The binder covered a surface of the DUF3168 domain-containing protein from Sphingomonadaceae that is built mainly of β-strands, with an adjoining loop. Hydrophobic side chains lie among polar and charged ones across this site.

Target sequence: MTFEEDLRARVIAAPLAAQLAHWEGAPTVHWDDRPEGAGLPAIIFTVIDDAPDYDHDGRDNLIITQVQADTLAPHPALARSISDALGQLLEGAAEVNGRRFVQGLIELARTIPVVGVAGARSVYGRTLRLSIYHKE

Starting binder, a 119-residue nanobody (VHH): QLQLVESGGGLVQPGGSLRLSCEASGSIISLYMTAWYRQAPGKQRELVAWILQNGSTDYADSVKGRFTISRDNAKNTVYLQMNSLRPEDTAIYYCAAFLVTFEDRSYHWGKGTPVTVSS

Predicted starting complex, target first:
Amino acid sequence: MTFEEDLRARVIAAPLAAQLAHWEGAPTVHWDDRPEGAGLPAIIFTVIDDAPDYDHDGRDNLIITQVQADTLAPHPALARSISDALGQLLEGAAEVNGRRFVQGLIELARTIPVVGVAGARSVYGRTLRLSIYHKE
Amino acid sequence: QLQLVESGGGLVQPGGSLRLSCEASGSIISLYMTAWYRQAPGKQRELVAWILQNGSTDYADSVKGRFTISRDNAKNTVYLQMNSLRPEDTAIYYCAAFLVTFEDRSYHWGKGTPVTVSS
Repeated sequence: MTFEEDLRARVIAAPLAAQLAHWEGAPTVHWDDRPEGAGLPAIIFTVIDDAPDYDHDGRDNLIITQVQADTLAPHPALARSISDALGQLLEGAAEVNGRRFVQGLIELARTIPVVGVAGARSVYGRTLRLSIYHKE
Repeated sequence: QLQLVESGGGLVQPGGSLRLSCEASGSIISLYMTAWYRQAPGKQRELVAWILQNGSTDYADSVKGRFTISRDNAKNTVYLQMNSLRPEDTAIYYCAAFLVTFEDRSYHWGKGTPVTVSS
């Protein structure tokens, strides 16, 4: 499975997923863009730098993937609650689909107001930036 | 700026043991992924072991069960305990520290410490 598929599967299986809206029968955890019509709360992942670092020689190289995780919610306390739980999850180790997630390092956690269009509800966001250490 | 100084290398008989030390200064070593590399004459540099910021470790297949990497945060030092040494372990051993963040990629290397395993 790809890194993206395995990370999504990890998050969907976690208790925090119960707080997310659903899209096509699954919790709203998406890569790159939230689908049109998907509800809130949601988590959007983006790969910021996908550099398999071969400073190591050999096939068992550790991979460091830098991701941004945006939690979007209809109010700021919920965005923070889900984002904090996500951070705690991703800091830990796990194995998903044969991929070992060894550690996650949170480099930024920032609350951002997401202002909707005129007349729309405000959408609140909280952004994590993480370096995720993993190997297949 | 992080500086790394290796020590503990030397001449040892096959089956013997050595402990390498990598003392860091100018920054806190536990902020970095730290690794030991080695390079034998005429060969490419190869990874031996690493220790992550959270303390997780791993090893090259050629040294598993014989070598142990560890970190002492109070001494700002990373160690490589090398047991059951073989002639093919002969190399210059380098300590390296890496920090990969969204805004910076820092790579720091020591000057190396020679290890010779021979009768």

Every structure and outcome here was computed rather than measured, with each effect judged by comparing the predicted interface of a variant with that of the running best. Residues are numbered sequentially along each chain, not by an antibody scheme, and all substitutions were in the binder.

## Design 1: Asn54Asp

Asn54 in CDR2 hydrogen-bonded to the backbone of target Val102 and lay against target Gln103, to which its own backbone also bonded. As a result of Asn54Asp, much predicted affinity was lost. The variant could not be placed reliably on the target. Aspartate lacks the amide hydrogen-bond donor, and its charge may have been unwelcome beside the target backbone.

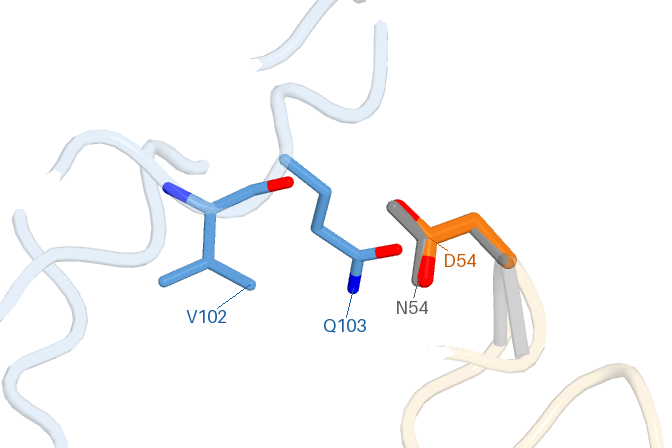
Asn54Asp laid onto the earlier design's pose near target Val102 and Gln103, with the old side chain gray, the new one orange and target residues blue. Dashes in these pictures mark polar contacts in a single prediction; the text goes by what most predictions agree on, which may be fewer bonds.

## Design 2: Asp58Gly

Asp58 in CDR2 formed a salt bridge with target Lys135 but also sat near the like charge of target Asp60. Asp58Gly was predicted to be detrimental to binding relative to the running best. No dependable pose emerged. Losing the salt bridge, or loosening the backbone with glycine, probably outweighed any relief from repulsion.

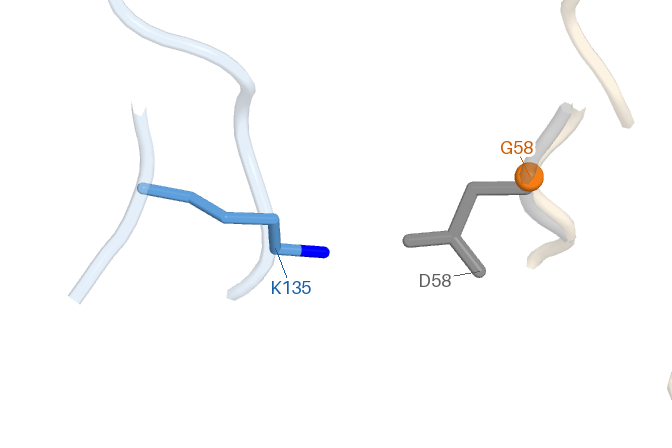
Asp58Gly laid onto the earlier design's pose, beside target Lys135.

## Design 3: Gln53Met

Gln53 in CDR2 hydrogen-bonded to target Gln103 and Tyr133 and rested against target Leu105. Binding was modelled for the Gln53Met variant, and the result was a large loss. Its placement was uncertain. Methionine has a similar reach to glutamine but no amide, which suggests that the polar tip mattered.

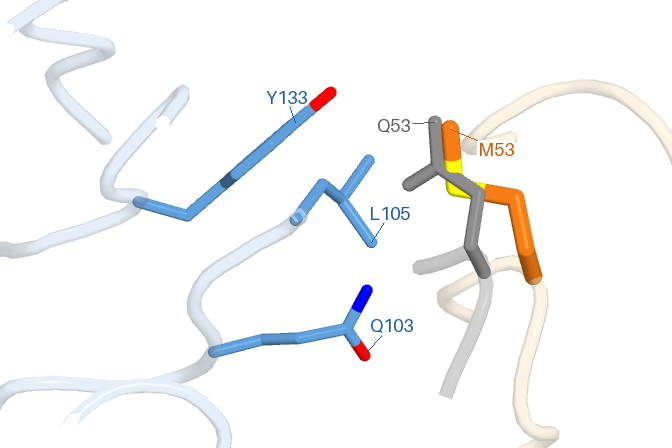
Gln53Met with target Gln103, Leu105 and Tyr133.

## Design 4: Leu52Lys

Leu52 in CDR2 nestled against target Val102, Gln103 and Tyr133. With Leu52Lys, predicted affinity toward the target fell. The new contacts could not be established, but a charged amine would plausibly be costly to bury in this largely nonpolar patch.

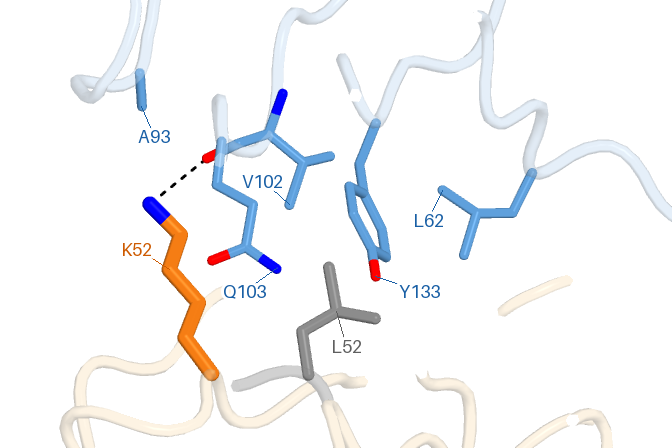
Leu52Lys among target residues including Val102, Gln103 and Tyr133.

## Design 5: Phe102Leu

Phe102 in CDR3 touched target Ile48, Gln66, Val67, Glu107, Arg129 and Leu130, and its backbone hydrogen-bonded to that glutamate. Phe102Leu was expected to be strongly detrimental to binding. The modelling gave no trustworthy arrangement of the complex. Leucine is also hydrophobic, but probably could not cover this site as a broad, flat ring did.

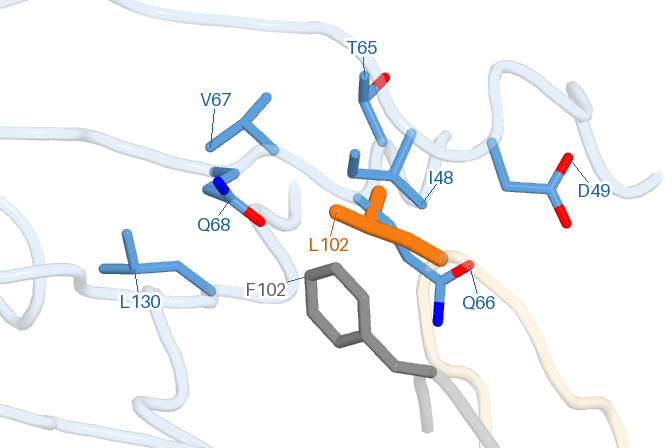
Phe102Leu laid onto the earlier design's pose, near target Ile48, Gln66, Val67 and Leu130.

## Design 6: Gln53Tyr

Gln53Tyr put a phenol in place of the amide that bonded to target Gln103 and Tyr133. When binding was computed, the variant fell far below the running best. Its position on the target was unresolved. Tyrosine can hydrogen-bond, but its rigid ring likely held the hydroxyl too far out to serve the same partners.

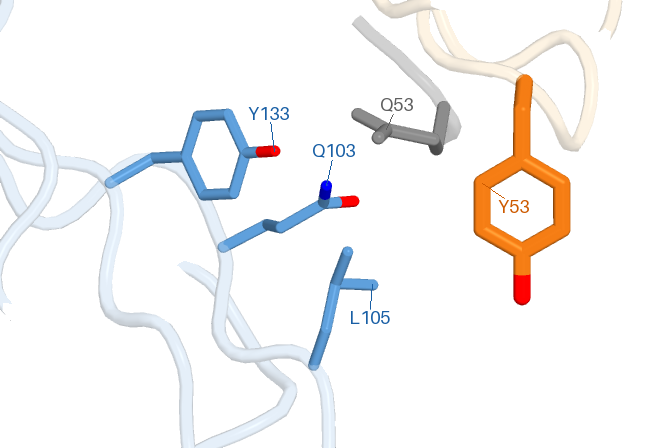
Gln53Tyr with target Gln103, Leu105 and Tyr133.

## Design 7: Arg105Tyr

Arg105 in CDR3 made a salt bridge with target Asp49. As a result of Arg105Tyr, predicted affinity dropped sharply. No clear binding mode was found. A neutral ring was presumably a poor replacement for a long, positive side chain facing an acidic stretch of the target.

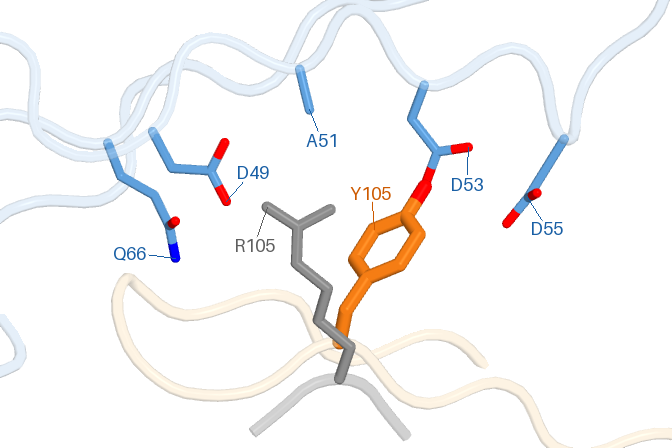
Arg105Tyr laid onto the earlier design's pose, near target Asp49, Ala51 and Gln66.

## Design 8: Thr101Asn

Thr101 in CDR3 leaned on target Glu107 and hydrogen-bonded through its backbone to target Gln66. Thr101Asn was predicted to be detrimental, leaving the starting design as the running best. The variant's pose was too uncertain to interpret. Asparagine could in principle make the same backbone bond, so threonine's branched shape may have helped with packing or with holding the loop.

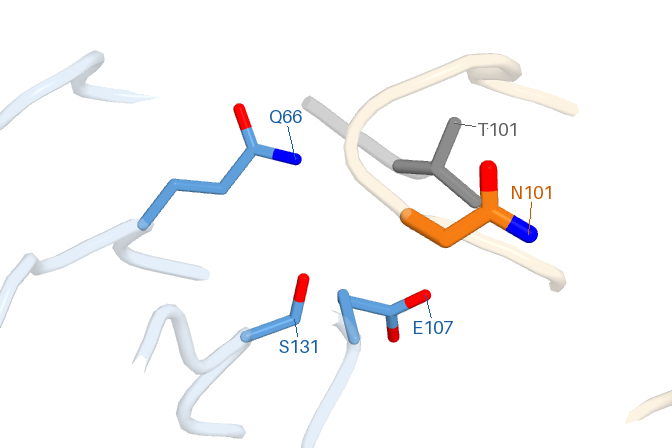
Thr101Asn with target Gln66, Glu107 and Ser131.

## Design 9: Tyr107Asp

Tyr107 in CDR3 only grazed target Asp53. Binding was modelled for the Tyr107Asp variant, and the result was a gain over the running best. The new aspartate had no lasting contact with the target, so the contacts do not explain the gain. The substitution was carried forward.

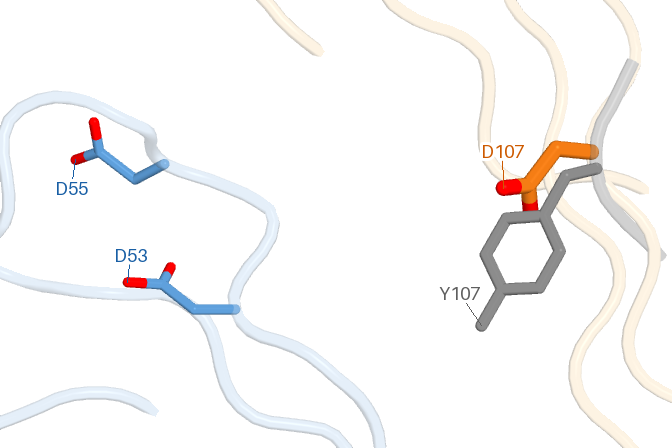
Tyr107Asp with target Asp53 and Asp55.

## Design 10: Arg105Lys

In the new running best, binder Arg105 paired with target Asp49 and also touched target Ala51. Arg105Lys cost a large amount of predicted affinity, and the variant had no reliable pose. Positive charge alone was apparently insufficient, perhaps because lysine is shorter and lacks arginine's flat array of hydrogen-bond donors.

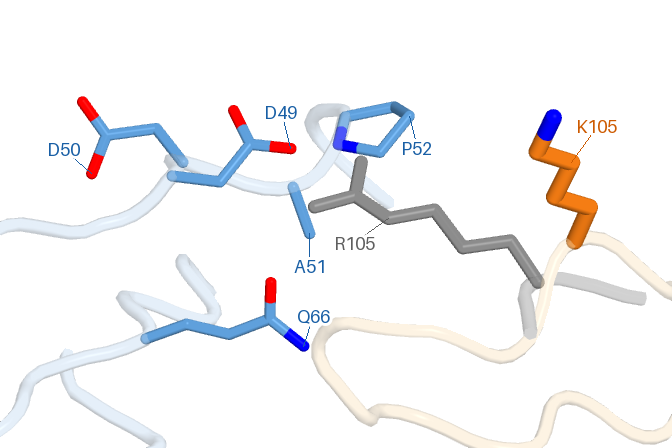
Arg105Lys laid onto the earlier design's pose, near target Asp49, Ala51, Pro52 and Gln66.

## Design 11: Arg105Tyr

Arg105Tyr, this time in a binder carrying Asp107, removed the side chain that met target Asp49 and Ala51. Relative to the running best, it was predicted to be highly detrimental. The complex could not be modelled with confidence. Together with the lysine variant, this suggested that both the charge and the shape of arginine mattered.

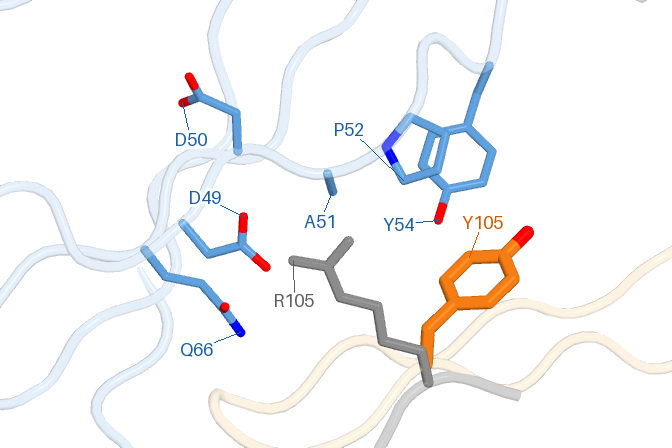
Arg105Tyr laid onto the earlier design's pose, near target Asp49, Ala51, Pro52 and Tyr54.

## Design 12: Phe98His

Phe98 in CDR3 lay against Tyr54 in the target's loop. Computed binding for the Phe98His variant showed a gain, and His98 joined Asp107 in the running best.

Histidine kept the contact with target Tyr54. Binder Leu47 now touched target Tyr54 and His56, and binder Trp50 hydrogen-bonded to the latter. Binder Tyr37 lost its contact with target His56, and binder Arg105 lost its salt bridge to target Asp49. The smaller, more polar ring may have let the loop settle more favorably against the nanobody. The gain also suggests that the value of Arg105 went beyond that salt bridge.

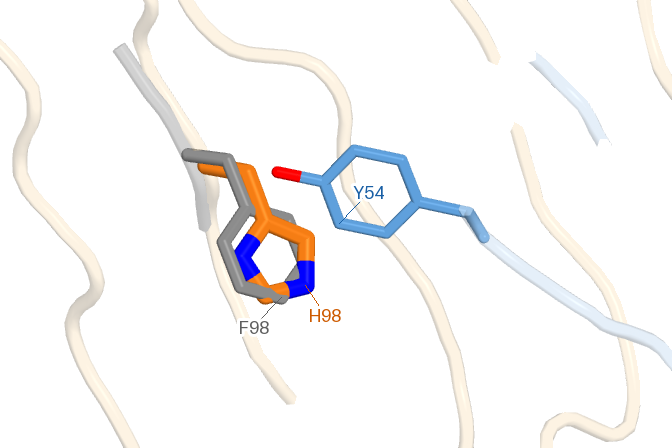
Phe98His beside target Tyr54.

## Design 13: Phe102Arg

Binder Phe102 was seated among target Ile48, Gln66, Glu107, Arg129 and Leu130. As a result of Phe102Arg, much of the modelled affinity was lost.

Arginine retained the backbone bond to target Glu107 but packed only against target Ile48 and Arg129, bringing its positive charge close to that of the latter. Elsewhere, binder Gln53 lost its hydrogen bond to target Tyr133 and pressed against target Gln103. Poorer filling of the site, as inferred for leucine, was probably compounded by repulsion.

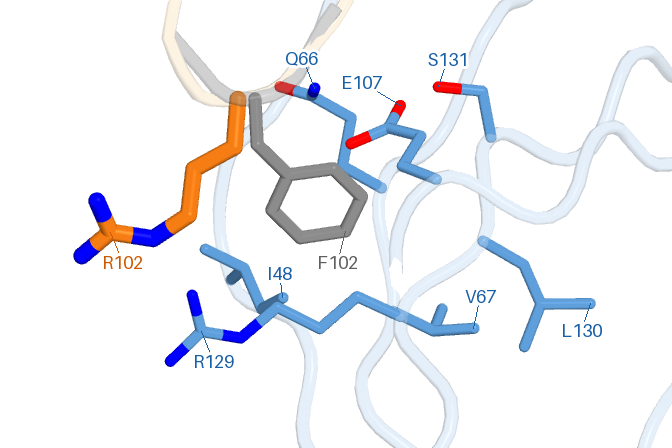
Phe102Arg among target residues including Ile48, Gln66, Glu107 and Arg129.

## Design 14: Gln53Trp

Gln53Trp placed an indole where glutamine had linked target Gln103 and Tyr133 and touched target Leu105. The substitution was expected to be severely detrimental to binding, and it yielded no credible pose. With methionine and tyrosine also faring badly, the position seemed to need a slim amide able to both donate and accept hydrogen bonds.

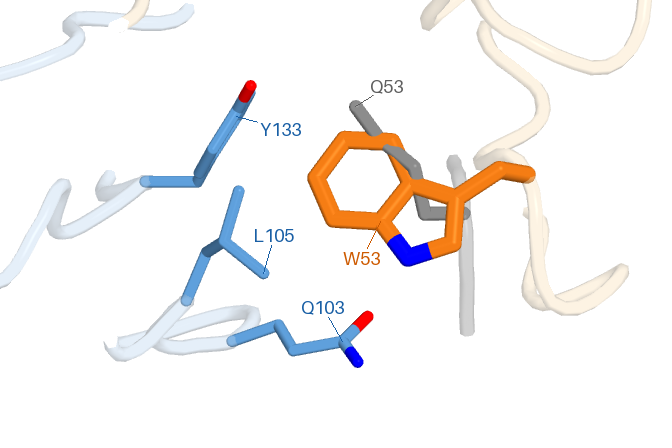
Gln53Trp with target Gln103, Leu105 and Tyr133.

## Design 15: Leu52Tyr

Binder Leu52 still contacted target Val102, Gln103 and Tyr133. Binding was modelled for Leu52Tyr, and the result was approximate parity with the running best, so leucine stayed.

Tyrosine kept target Val102 and Tyr133 as neighbors and exchanged Gln103 for Leu62. Binder Gln53 gained a backbone bond to target Gln103, and binder Val100 replaced Leu47 against target Tyr54. Binder Trp50, however, lost its contacts with target His56 and Leu62. These changes plausibly cancelled out, and the patch appeared to tolerate bulk better than lysine's charge.

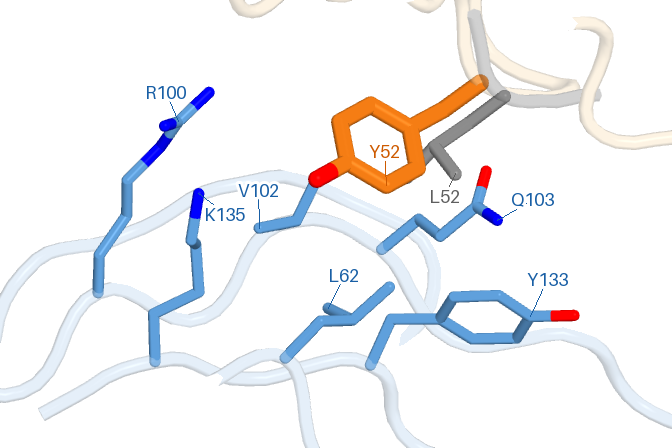
Leu52Tyr among target residues including Leu62, Val102, Gln103 and Tyr133.

## Design 16: Asn54Met

Binder Asn54 bonded through its side chain to the backbone of target Val102, and through its backbone to target Gln103. As a result of Asn54Met, predicted affinity was gained, and the substitution was carried forward.

Methionine gave up the Val102 bond, kept the bond and packing with target Gln103, and reached target Leu105. Binder Arg105 regained its salt bridge to target Asp49 and hydrogen-bonded to target Gln66. Binder Asp61 paired with target Arg59 and was no longer near target Asp57, while binder Asp58 lost a salt bridge with target Arg100.

Added nonpolar contact and these distant shifts probably more than repaid the lost bonds. Since the amide was dispensable, the loss with Asn54Asp more likely came from its charge.

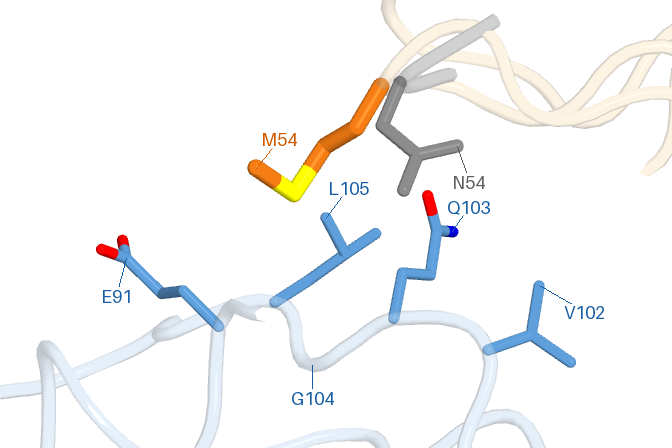
Asn54Met among target residues including Val102, Gln103 and Leu105.

## Design 17: Asp107Met

Binder Asp107 made only glancing contact with target Tyr54. Asp107Met was predicted to be strongly detrimental relative to the running best, and aspartate was retained.

Methionine likewise just brushed target Tyr54. Binder His98 gained a hydrogen bond to that tyrosine, binder Asp58 touched target His56, and binder Asp61 again approached the like charge of target Asp57. These shifts do not readily explain so large a loss. Aspartate outperformed both tyrosine and methionine here, possibly through an indirect effect on CDR3 shape or overall charge.

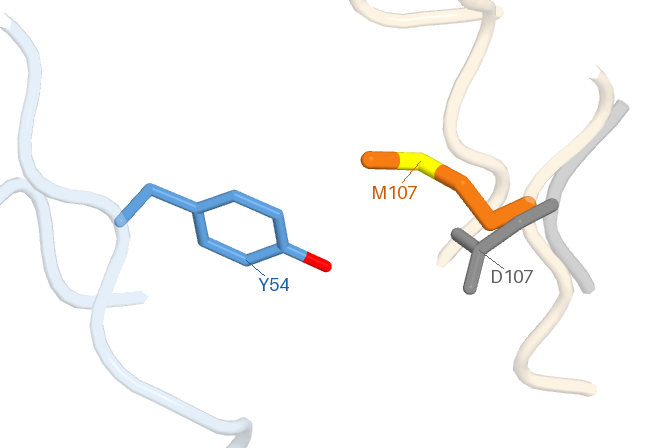
Asp107Met beside target Tyr54.

## The overall best design

The best design combined Asn54Met, Phe98His and Tyr107Asp. It ranked far above the start in predicted binding, and its interface was modelled with confidence.

Final sequence: QLQLVESGGGLVQPGGSLRLSCEASGSIISLYMTAWYRQAPGKQRELVAWILQMGSTDYADSVKGRFTISRDNAKNTVYLQMNSLRPEDTAIYYCAAHLVTFEDRSDHWGKGTPVTVSS

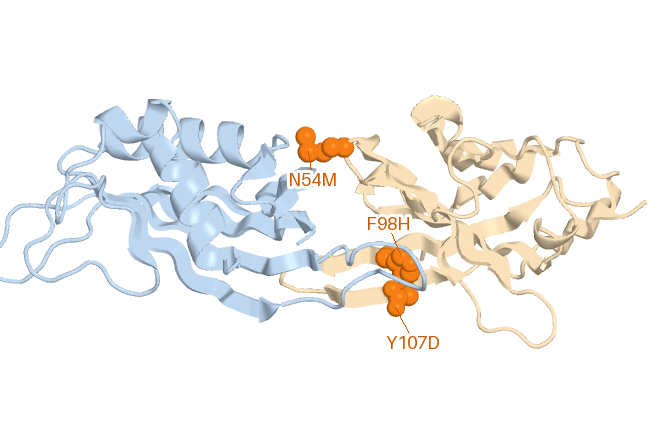
The whole final complex, with the target pale blue, the binder pale orange and the side chains that differ from the start shown as orange spheres.

## What the target wants from a binder

In CDR3, the predictions favored phenylalanine at position 102, spread over the target strands around Ile48, Gln66 and Leu130, and arginine at 105, facing target Asp49. They preferred threonine to asparagine at 101, and histidine to phenylalanine at 98, against target Tyr54. Aspartate was favored at 107 despite making almost no contact.

In CDR2, they favored glutamine at 53 for hydrogen bonds to target Gln103 and Tyr133, flanked by uncharged packing residues: leucine or tyrosine at 52 and methionine at 54. Aspartate at 58 complemented target Lys135 and, in the best design, target Arg59.

The predictions argued against lysine at binder position 52, aspartate at 54, glycine at 58, and methionine or aromatic rings at 53 and 107. They also disfavored a positive charge at 102, next to target Arg129. Even the conservative Phe102Leu and Arg105Lys carried large predicted losses, so those positions appeared to need the right shape as well as the right chemical class.